Researcher: The target is a probable deoxyuridine 5'-triphosphate nucleotidohydrolase, with this sequence: MSFFVQKLSEKATIPTKGSANSAGYDLYAAAECIVPRRGKVLVDTDLAIAVPEGTYGRVAPRSGLASKHSIDTGAGVIDADYRGHVRVLLFNYSDVDFPIKVGDRIAQLILERIVNPPVILVESLEATVRGANGFGSTGV

The starting minibinder is: RTTYEILEEASDEEIIEYFSGNIPALKNQVEEEDNREELIEFFGEEKYKEIAAKVLKIVKKYQ

A model of the two together, with the target as the first chain:
């Protein structure tokens, strides 16, 4: 149960955890860039990671960037065997360019436990009390 | 150790190492508006001022 991190350049900052109960690790920009208004950018972290066995890495937005500056993350699924450069996709839903500097906290990384059972095809599913009434089918 | 434990308790050298020697990241930790607000909320204004002064001294020395 270990989280391994490799710096790919001197500009990288390894992920940090703000407080003991923080859900994620802070991710830092390793390069200067701008998230264009109404646009997107891939931000370099200059990190490669190995998440713990049985987990994947989820890149999630910083709440302050999202609430105050309309900065959201896209994609953000880092498989356990991915050893490439971790980059953060940021969207900017505002009409104002958002500058990013080296050392800015741009996102968080949450390590989430997952399961990978075999997929088993059935002809029908057992009924439940909920049935077909899912939150996701109606709550968007 | 967590970021807030390091900022409060650690030596200058430990703080720099925690941020991977990235002086801009360390500076940003106390100066960026959202970061500053988080530190003030967690530590209170008086403790934040102590931490920020310590960090900015380190930044001046190494930037």
């Amino acid at each position: 149960m270990s989280f391994f991190v490799q710096k790919l350049s001197e500009k990288a900052t390894i992920p940090t955890k703000g407080s003991a109960n923080s859900a994620g690790y802070d991710l830092y920009a390793a390069a200067e860039c701008i998230v264009p208004r109404r646009g997107k950018v891939l931000v370099d972290t200059d990190l490669a990671i190995a998440v713990p066995e049985g987990t994947y890495g989820r890149v999630a937005p910083r709440s302050g960037l999202a609430s105050k500056h309309s900065i959201d993350t896209g994609a953000g699924v880092i498989d356990a065997d991915y050893r490439g450069h971790v980059r953060v996709l940021l969207f900017n839903y505002s009409d104002v360019d958002f500058p990013i500097k080296v050392g800015d906290r741009i996102a968080q990384l949450i390590l989430e436990r997952i399961v990978n059972p075999p997929v088993i095809l059935v002809e029908s599913l057992e009924a439940t009390v909920r049935g077909a009434n899912g939150f996701g089918s109606t709550g968007v | 150790r967590t970021t807030y434990e390091i900022l409060e308790e650690a030596s200058d050298e430990e703080i720099i190492e925690y941020f991977s020697g990235n002086i801009p990241a360390l500076k940003n930790q106390v100066e960026e508006e959202d970061n500053r607000e988080e530190l003030i909320e967690f530590f209170g204004e008086e403790k934040y001022k102590e931490i920020a002064a310590k960090v900015l001294k380190i930044v001046k020395k190494y930037q």

Modeller: All structures and outcomes here are computed predictions, with no experimental confirmation.

Researcher: Binder Pro24, in helix 3, only grazes target Val102 and Gly103. Does Pro24Ala outperform the starting design at binding?

Modeller: No, they are predicted to perform alike, so the starting design remains the parent. Alanine brushes the same residues, suggesting that the proline ring adds little here.

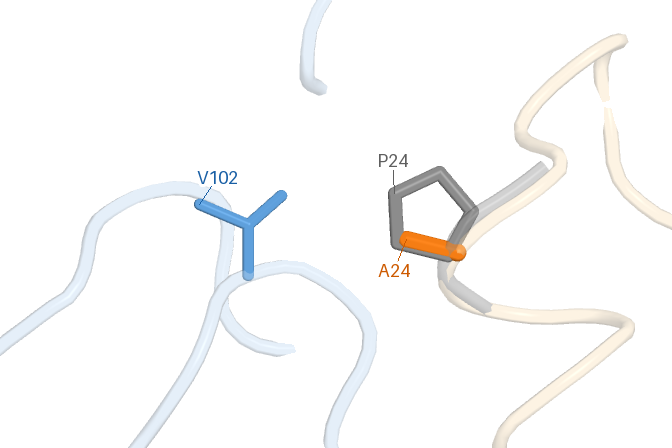
Pro24Ala, with the old side chain gray, the new one orange and target Val102 blue. Here and below, any dashes link polar atoms that lie close in one sampled model; the text counts only contacts that most of the models share.

Researcher: Binder Asn35, in helix 4, hydrogen-bonds to target Arg62 and Arg105. What is the expected outcome of Asn35Leu?

Modeller: Probably greatly diminished binding. The binder can no longer be placed reliably, so its contacts are uncertain. Leucine's side chain cannot hydrogen-bond, which likely makes it a poor partner for the arginines.

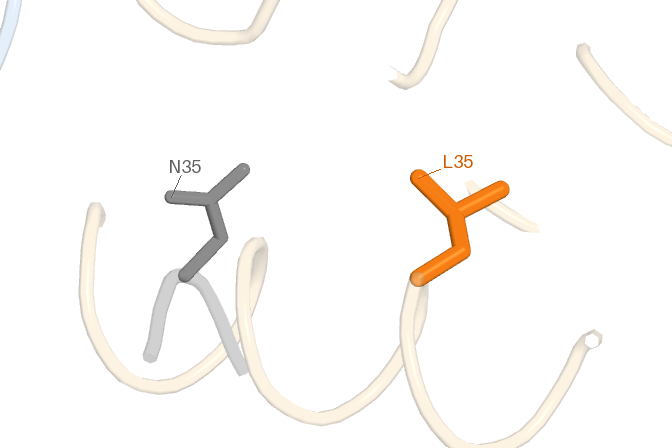
Asn35Leu, with the old binder laid onto the new pose and no target residue close enough to draw.

Researcher: Binder Glu32, in a loop, forms a salt bridge with target Arg62. What happens to binding with Glu32Asn?

Modeller: It is predicted to improve, and this design becomes the parent. Asn32 only skims target Arg62 and Asp104, but binder Ala25 gains contact with target Thr13, and binder Asn28 with target Val102 and Gly103. Removing a negative charge near Asp104 may help helix 3 settle.

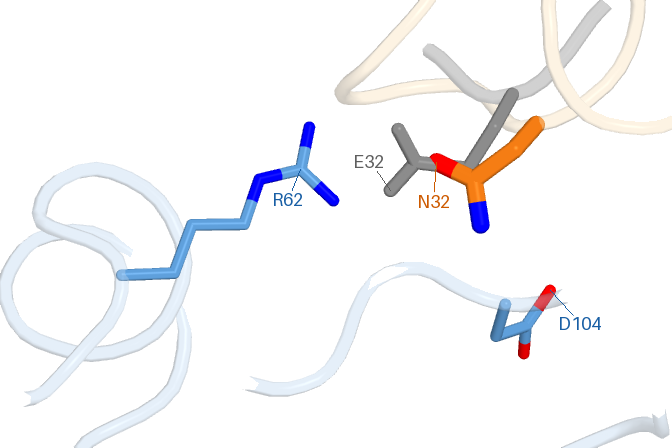
Glu32Asn with target Arg62 and Asp104.

Researcher: Binder Asn28, in helix 3, rests against target Gly103 and hydrogen-bonds to Asp104 and the Val102 backbone. Does Asn28Asp strengthen the binder's hold?

Modeller: No, modelled binding gets weaker. Aspartate still touches Asp104 but loses the hydrogen bonds, and the neighbouring negative charges probably repel.

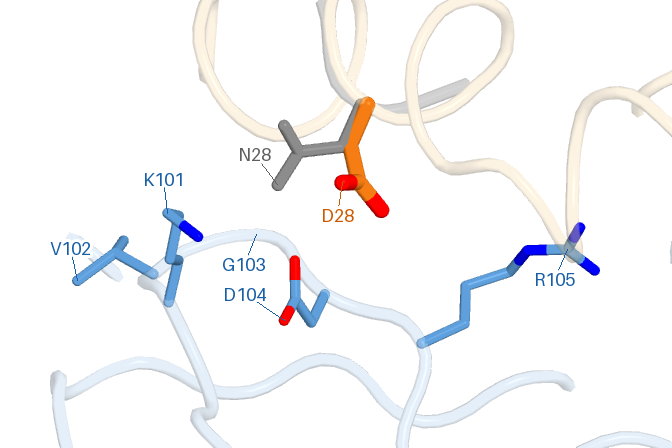
Asn28Asp with target residues Lys101 through Arg105.

Researcher: Binder Asn22, in a loop, hydrogen-bonds to target Thr13 and the Lys11 backbone. Does Asn22Asp enhance binding?

Modeller: No, it sharply reduces predicted binding, and no reliable bound arrangement emerges. Asparagine's amide can donate a hydrogen bond to a backbone carbonyl, whereas aspartate cannot, which may explain the loss.

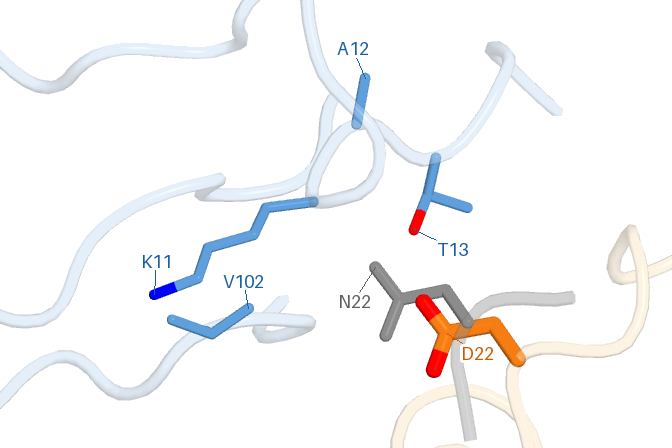
Asn22Asp with target Lys11, Ala12, Thr13 and Val102.

Researcher: Binder Asp34, in helix 4, touches target Leu65, hydrogen-bonds to His69 and forms a salt bridge with Lys68. Does Asp34Asn outperform the parent?

Modeller: No, it is predicted to underperform. Asparagine keeps the Leu65 and His69 contacts but gives up the salt bridge with nothing in return, a likely cost in this parent.

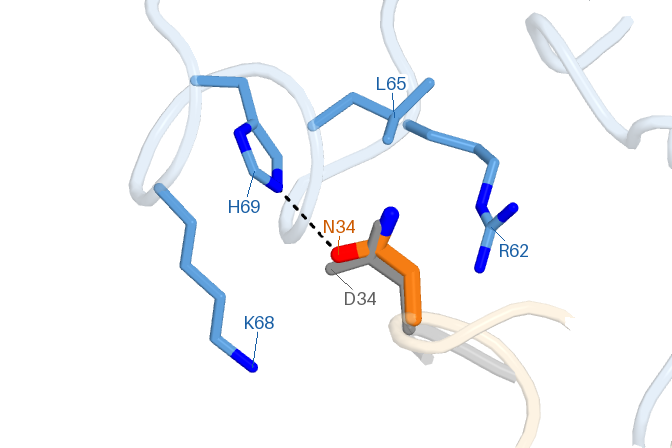
Asp34Asn with target Arg62, Leu65, Lys68 and His69.

Researcher: Binder Phe19, in helix 2, lightly contacts target Thr13 and Tyr28. What should we expect from Phe19Gln?

Modeller: Probably diminished binding. Binder Gln19 and Gln29 both gain hydrogen bonds to Tyr28, so the contacts don't explain the decline. Perhaps the aromatic ring helps support the binder's own fold.

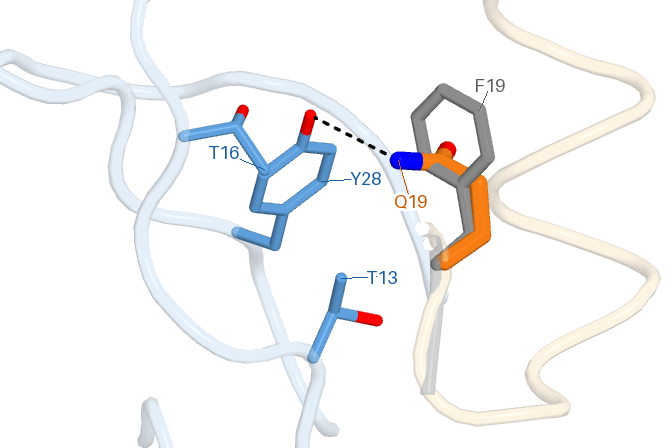
Phe19Gln with target Thr13, Thr16 and Tyr28.

Researcher: Binder Ser20, in a loop, lies against target Lys7 and bonds to it through its own backbone, while its hydroxyl bonds to the target's Ile14 backbone. What happens with Ser20Gly?

Modeller: Predicted binding gets much weaker. Glycine loses those hydrogen bonds and hardly reaches Lys7, and new bonds elsewhere don't compensate. The missing hydroxyl and added flexibility probably loosen the loop.

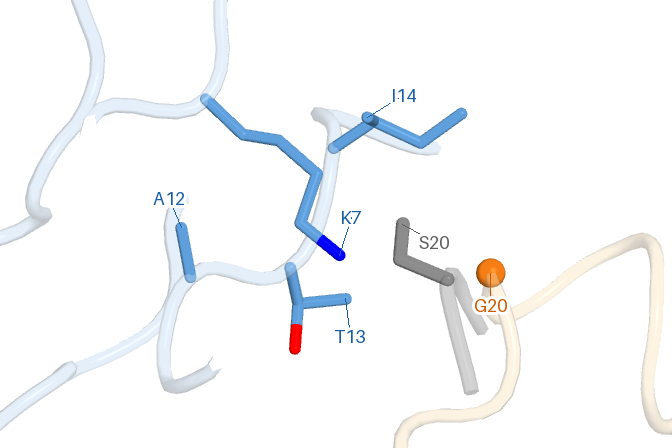
Ser20Gly with target Lys7, Ala12, Thr13 and Ile14.

Researcher: Binder Tyr18, in helix 2, sits against target Thr16. Does Tyr18His strengthen the hold on the target?

Modeller: Yes, it strengthens modelled binding and is carried forward alongside Glu32Asn. Histidine still meets Thr16. Binder Ser20 replaces Ala25 against target Thr13, and binder Gln29 hydrogen-bonds to target Arg105. The smaller ring may let the binder seat better.

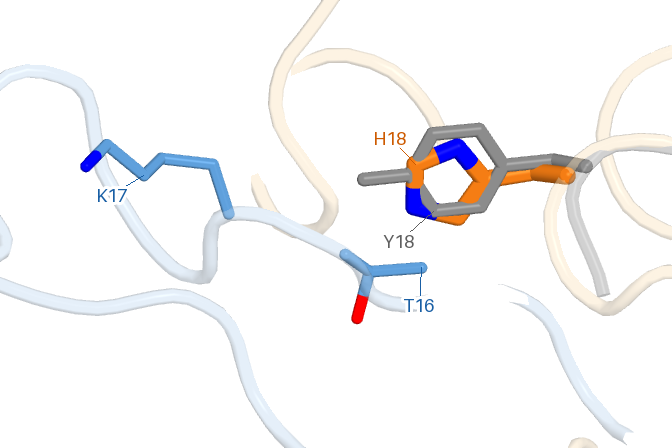
Tyr18His with target Thr16 and Lys17.

Researcher: Binder Asn28 still contacts target Val102, Gly103 and Asp104. Does Asn28Ser enhance binding?

Modeller: Yes, it enhances predicted binding, making this design the parent. Serine keeps only the hydrogen bond to Asp104, and binder Gln29 loses its bond to target Arg105. However, binder Pro24 and Ala25 now nestle against target Val102 and Thr13, respectively. A small, neutral side chain plausibly lets helix 3 fit more closely.

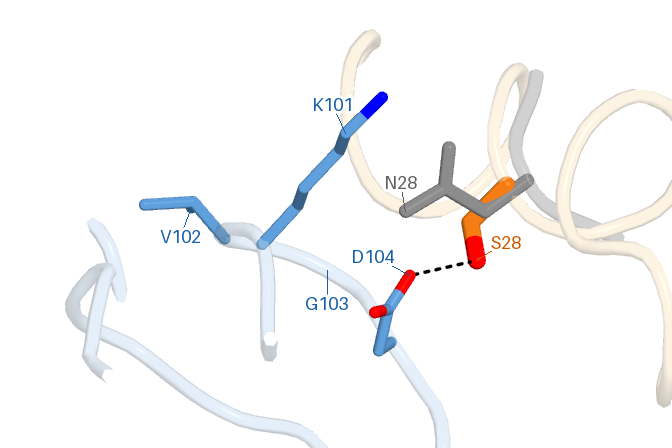
Asn28Ser with target residues Lys101 through Asp104.

Researcher: Binder Tyr4, in helix 1, lies against target Gly18 and Ser19, with a backbone-to-backbone hydrogen bond to Gly18. Does Tyr4Gln outperform the parent?

Modeller: No, they perform alike in the prediction, so tyrosine stays. Glutamine makes the same contacts, suggesting that the ring is dispensable.

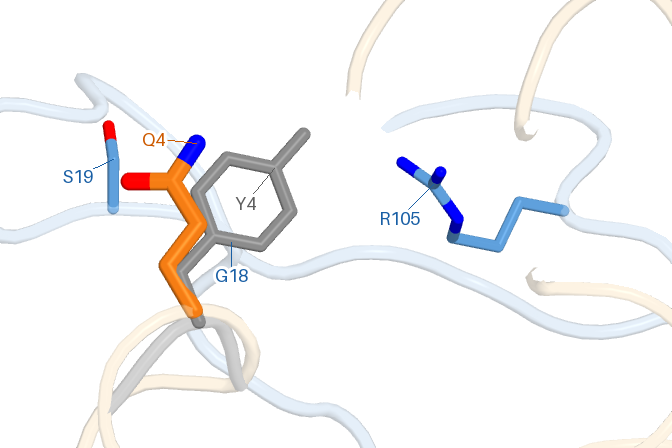
Tyr4Gln with target Gly18, Ser19 and Arg105.

Researcher: Binder Asn32 now hydrogen-bonds to target Asp104. What is the expected outcome of Asn32Met?

Modeller: Probably unchanged binding, and the parent stands. Methionine leans on target Leu65 and Asp104, while target His69 switches its hydrogen bond from binder Asp34 to Glu33. The added packing may offset the lost bond to Asp104.

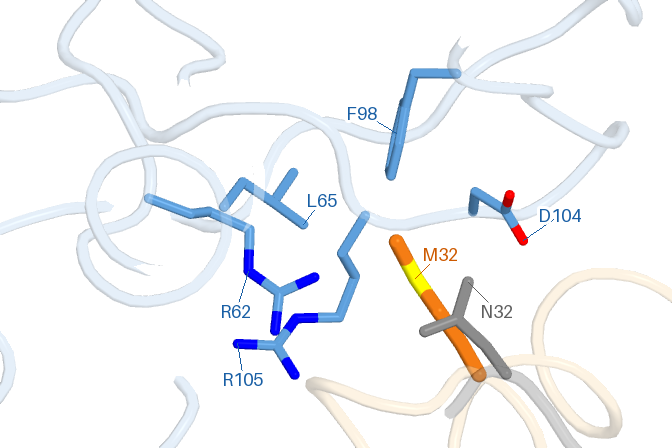
Asn32Met with target Arg62, Leu65, Phe98, Asp104 and Arg105.

Researcher: Binder Ser28 also hydrogen-bonds to target Asp104. What happens if we go with Ser28Lys?

Modeller: Computed binding gets far weaker, although lysine forms a salt bridge with Asp104 and touches target Lys101 and Gly103. Binder Pro24 and Asp34 lose their packing against target Val102 and Leu65, respectively. The long side chain probably disturbs the surrounding fit more than the charge pair can repay.

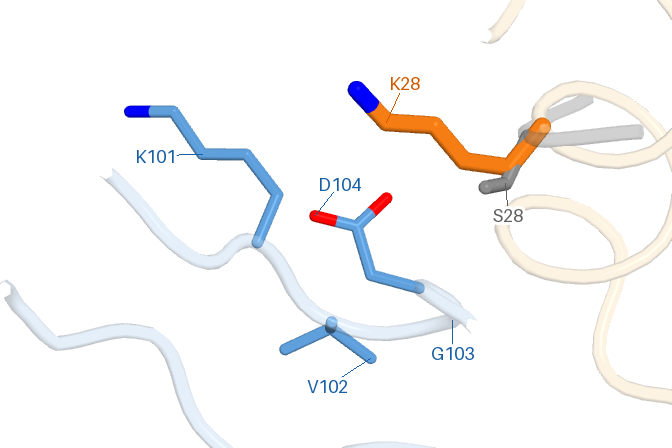
Ser28Lys with target residues Lys101 through Asp104.

Researcher: In this parent, binder Asp34 touches target Leu65 and hydrogen-bonds to His69, without the Lys68 salt bridge. Does Asp34Thr strengthen binding?

Modeller: No, predicted binding stays roughly where it was, and aspartate is kept. Threonine leaves His69 and fits against target Gly64 and Leu65, while binder Gln29 bonds to target Arg105. With no salt bridge to lose, this may be an even trade.

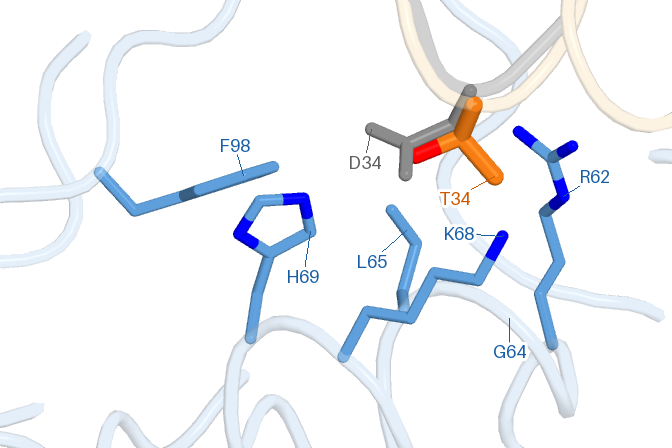
Asp34Thr with target residues including Gly64, Leu65, Lys68 and His69.

Researcher: Binder Tyr4 still lies along target Gly18 and Ser19. Does Tyr4Phe enhance binding?

Modeller: No, modelled binding is essentially unaltered, so the parent stays. Phenylalanine preserves the packing and the backbone bond, implying that tyrosine's hydroxyl contributes little.

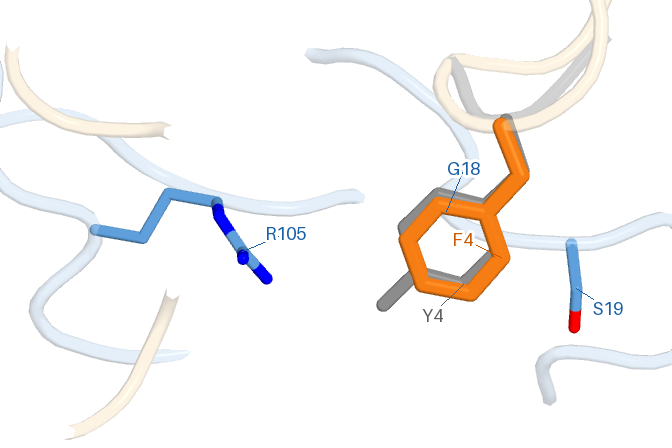
Tyr4Phe with target Gly18, Ser19 and Arg105.

Researcher: Binder Asn22 now hydrogen-bonds to target Thr13 and the backbones of Lys11 and Ala12. Does Asn22Asp, made in this parent, outperform it?

Modeller: No, it is again predicted to underperform by a wide margin. Aspartate keeps the Thr13 bond and gains a salt bridge with target Lys7, but loses the backbone bonds. Binder Ser20 also lets go of target Thr13 and Ile14, so the amide probably positions the whole loop.

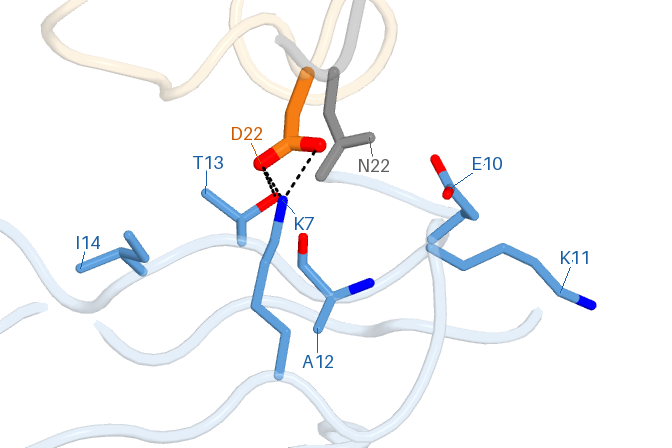
Asn22Asp with target Lys7 and Glu10 through Ile14.

Researcher: Returning to binder Asp34, against target Leu65 and His69, what should we expect from Asp34Glu?

Modeller: Probably unchanged binding, so it isn't carried forward. The longer glutamate reaches target Lys68 for a salt bridge and touches Gly64 and Leu65, but gives up His69. These changes appear to cancel.

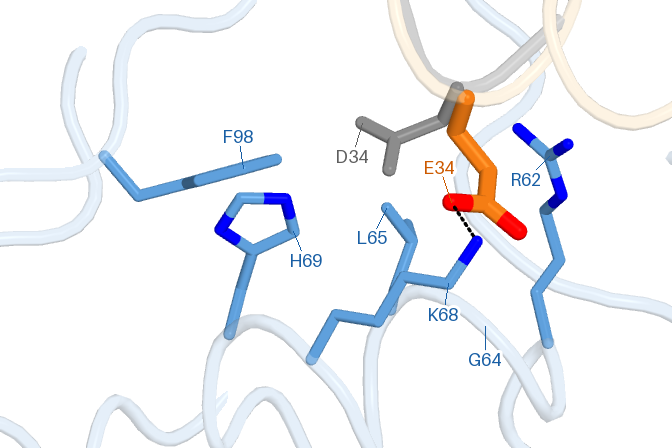
Asp34Glu with target residues including Gly64, Leu65, Lys68 and His69.

Researcher: Binder Asn35 still hydrogen-bonds to target Arg62 and Arg105. What happens to binding with Asn35Glu?

Modeller: It is predicted to weaken. Glutamate forms salt bridges with both arginines and bonds to the Arg105 backbone, so the contacts don't account for this. Binder Glu38 already pairs with those arginines, and another acid may crowd in too much negative charge.

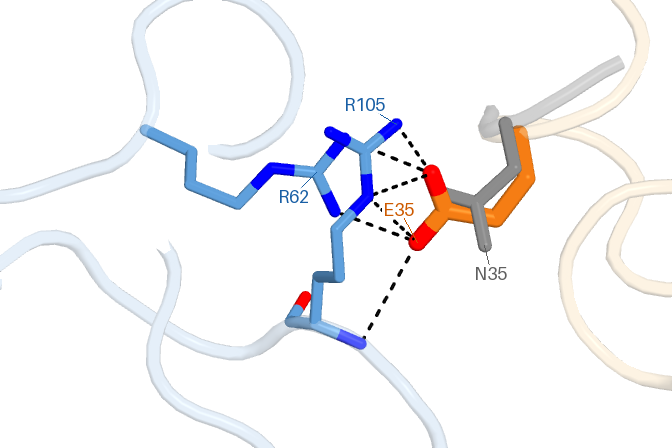
Asn35Glu with target Arg62 and Arg105.

Researcher: Binder Tyr4 has its backbone bond to target Gly18 and its packing against Gly18 and Ser19. Does Tyr4Asn strengthen the binder's hold?

Modeller: No, computed binding stays about level, and tyrosine is retained. Asparagine keeps the backbone bond and exchanges the packing for a side-chain hydrogen bond to the Gly18 backbone, while binder Phe42 meets target Ser19. The main chain seems to matter most here.

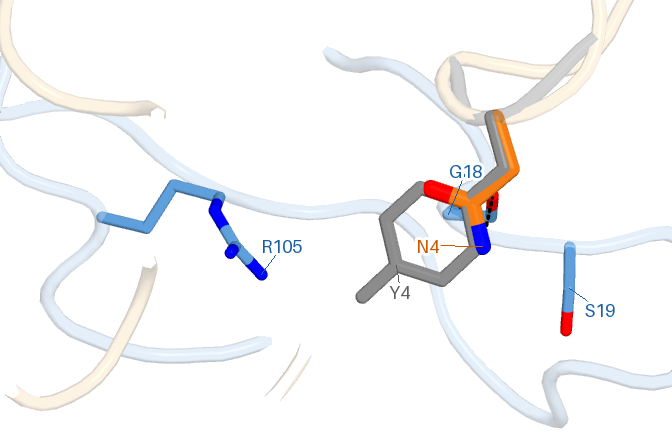
Tyr4Asn with target Gly18, Ser19 and Arg105.

Researcher: Which design is best overall?

Modeller: The one carrying Tyr18His, Asn28Ser and Glu32Asn. It is predicted to bind far better than the start, with a confidently modelled interface. Its sequence is: RTTYEILEEASDEEIIEHFSGNIPALKSQVENEDNREELIEFFGEEKYKEIAAKVLKIVKKYQ

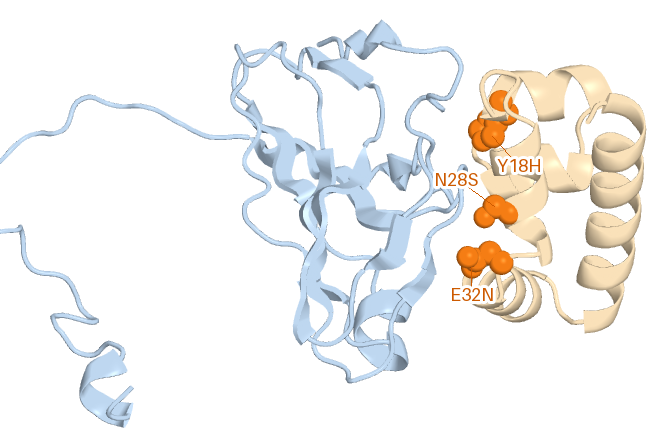
The final complex, with the target pale blue, the binder pale orange and side chains that differ from the start as orange spheres.

Researcher: What does this target want from a binder?

Modeller: The predictions favor compact, neutral hydrogen-bonding side chains at the sensitive positions. Binder Ser20 and Asn22 bond to the target's loop from Lys11 to Ile14, and binder Asn35 engages target Arg62 and Arg105. Binder position 28, facing target Asp104, does best with serine among the residues tried. Histidine is favored over tyrosine at binder position 18, and asparagine over glutamate at 32, where methionine does about as well as asparagine.

Binder position 4 tolerates varied side chains, all of which keep the backbone bond to target Gly18. Position 34 accepts threonine or glutamate, though asparagine fares worse in an earlier parent. Binder Glu37 forms a salt bridge with target Lys68, as Glu38 does with the arginines, but neither is tested by mutation.

The predictions disfavor glycine at binder position 20, aspartate at 22, aspartate or lysine at 28, leucine or glutamate at 35, and glutamine in place of Phe19. An opposite charge on the target is not reason enough to add one to the binder: new salt bridges at 22, 28 and 35 all come with weaker predicted binding.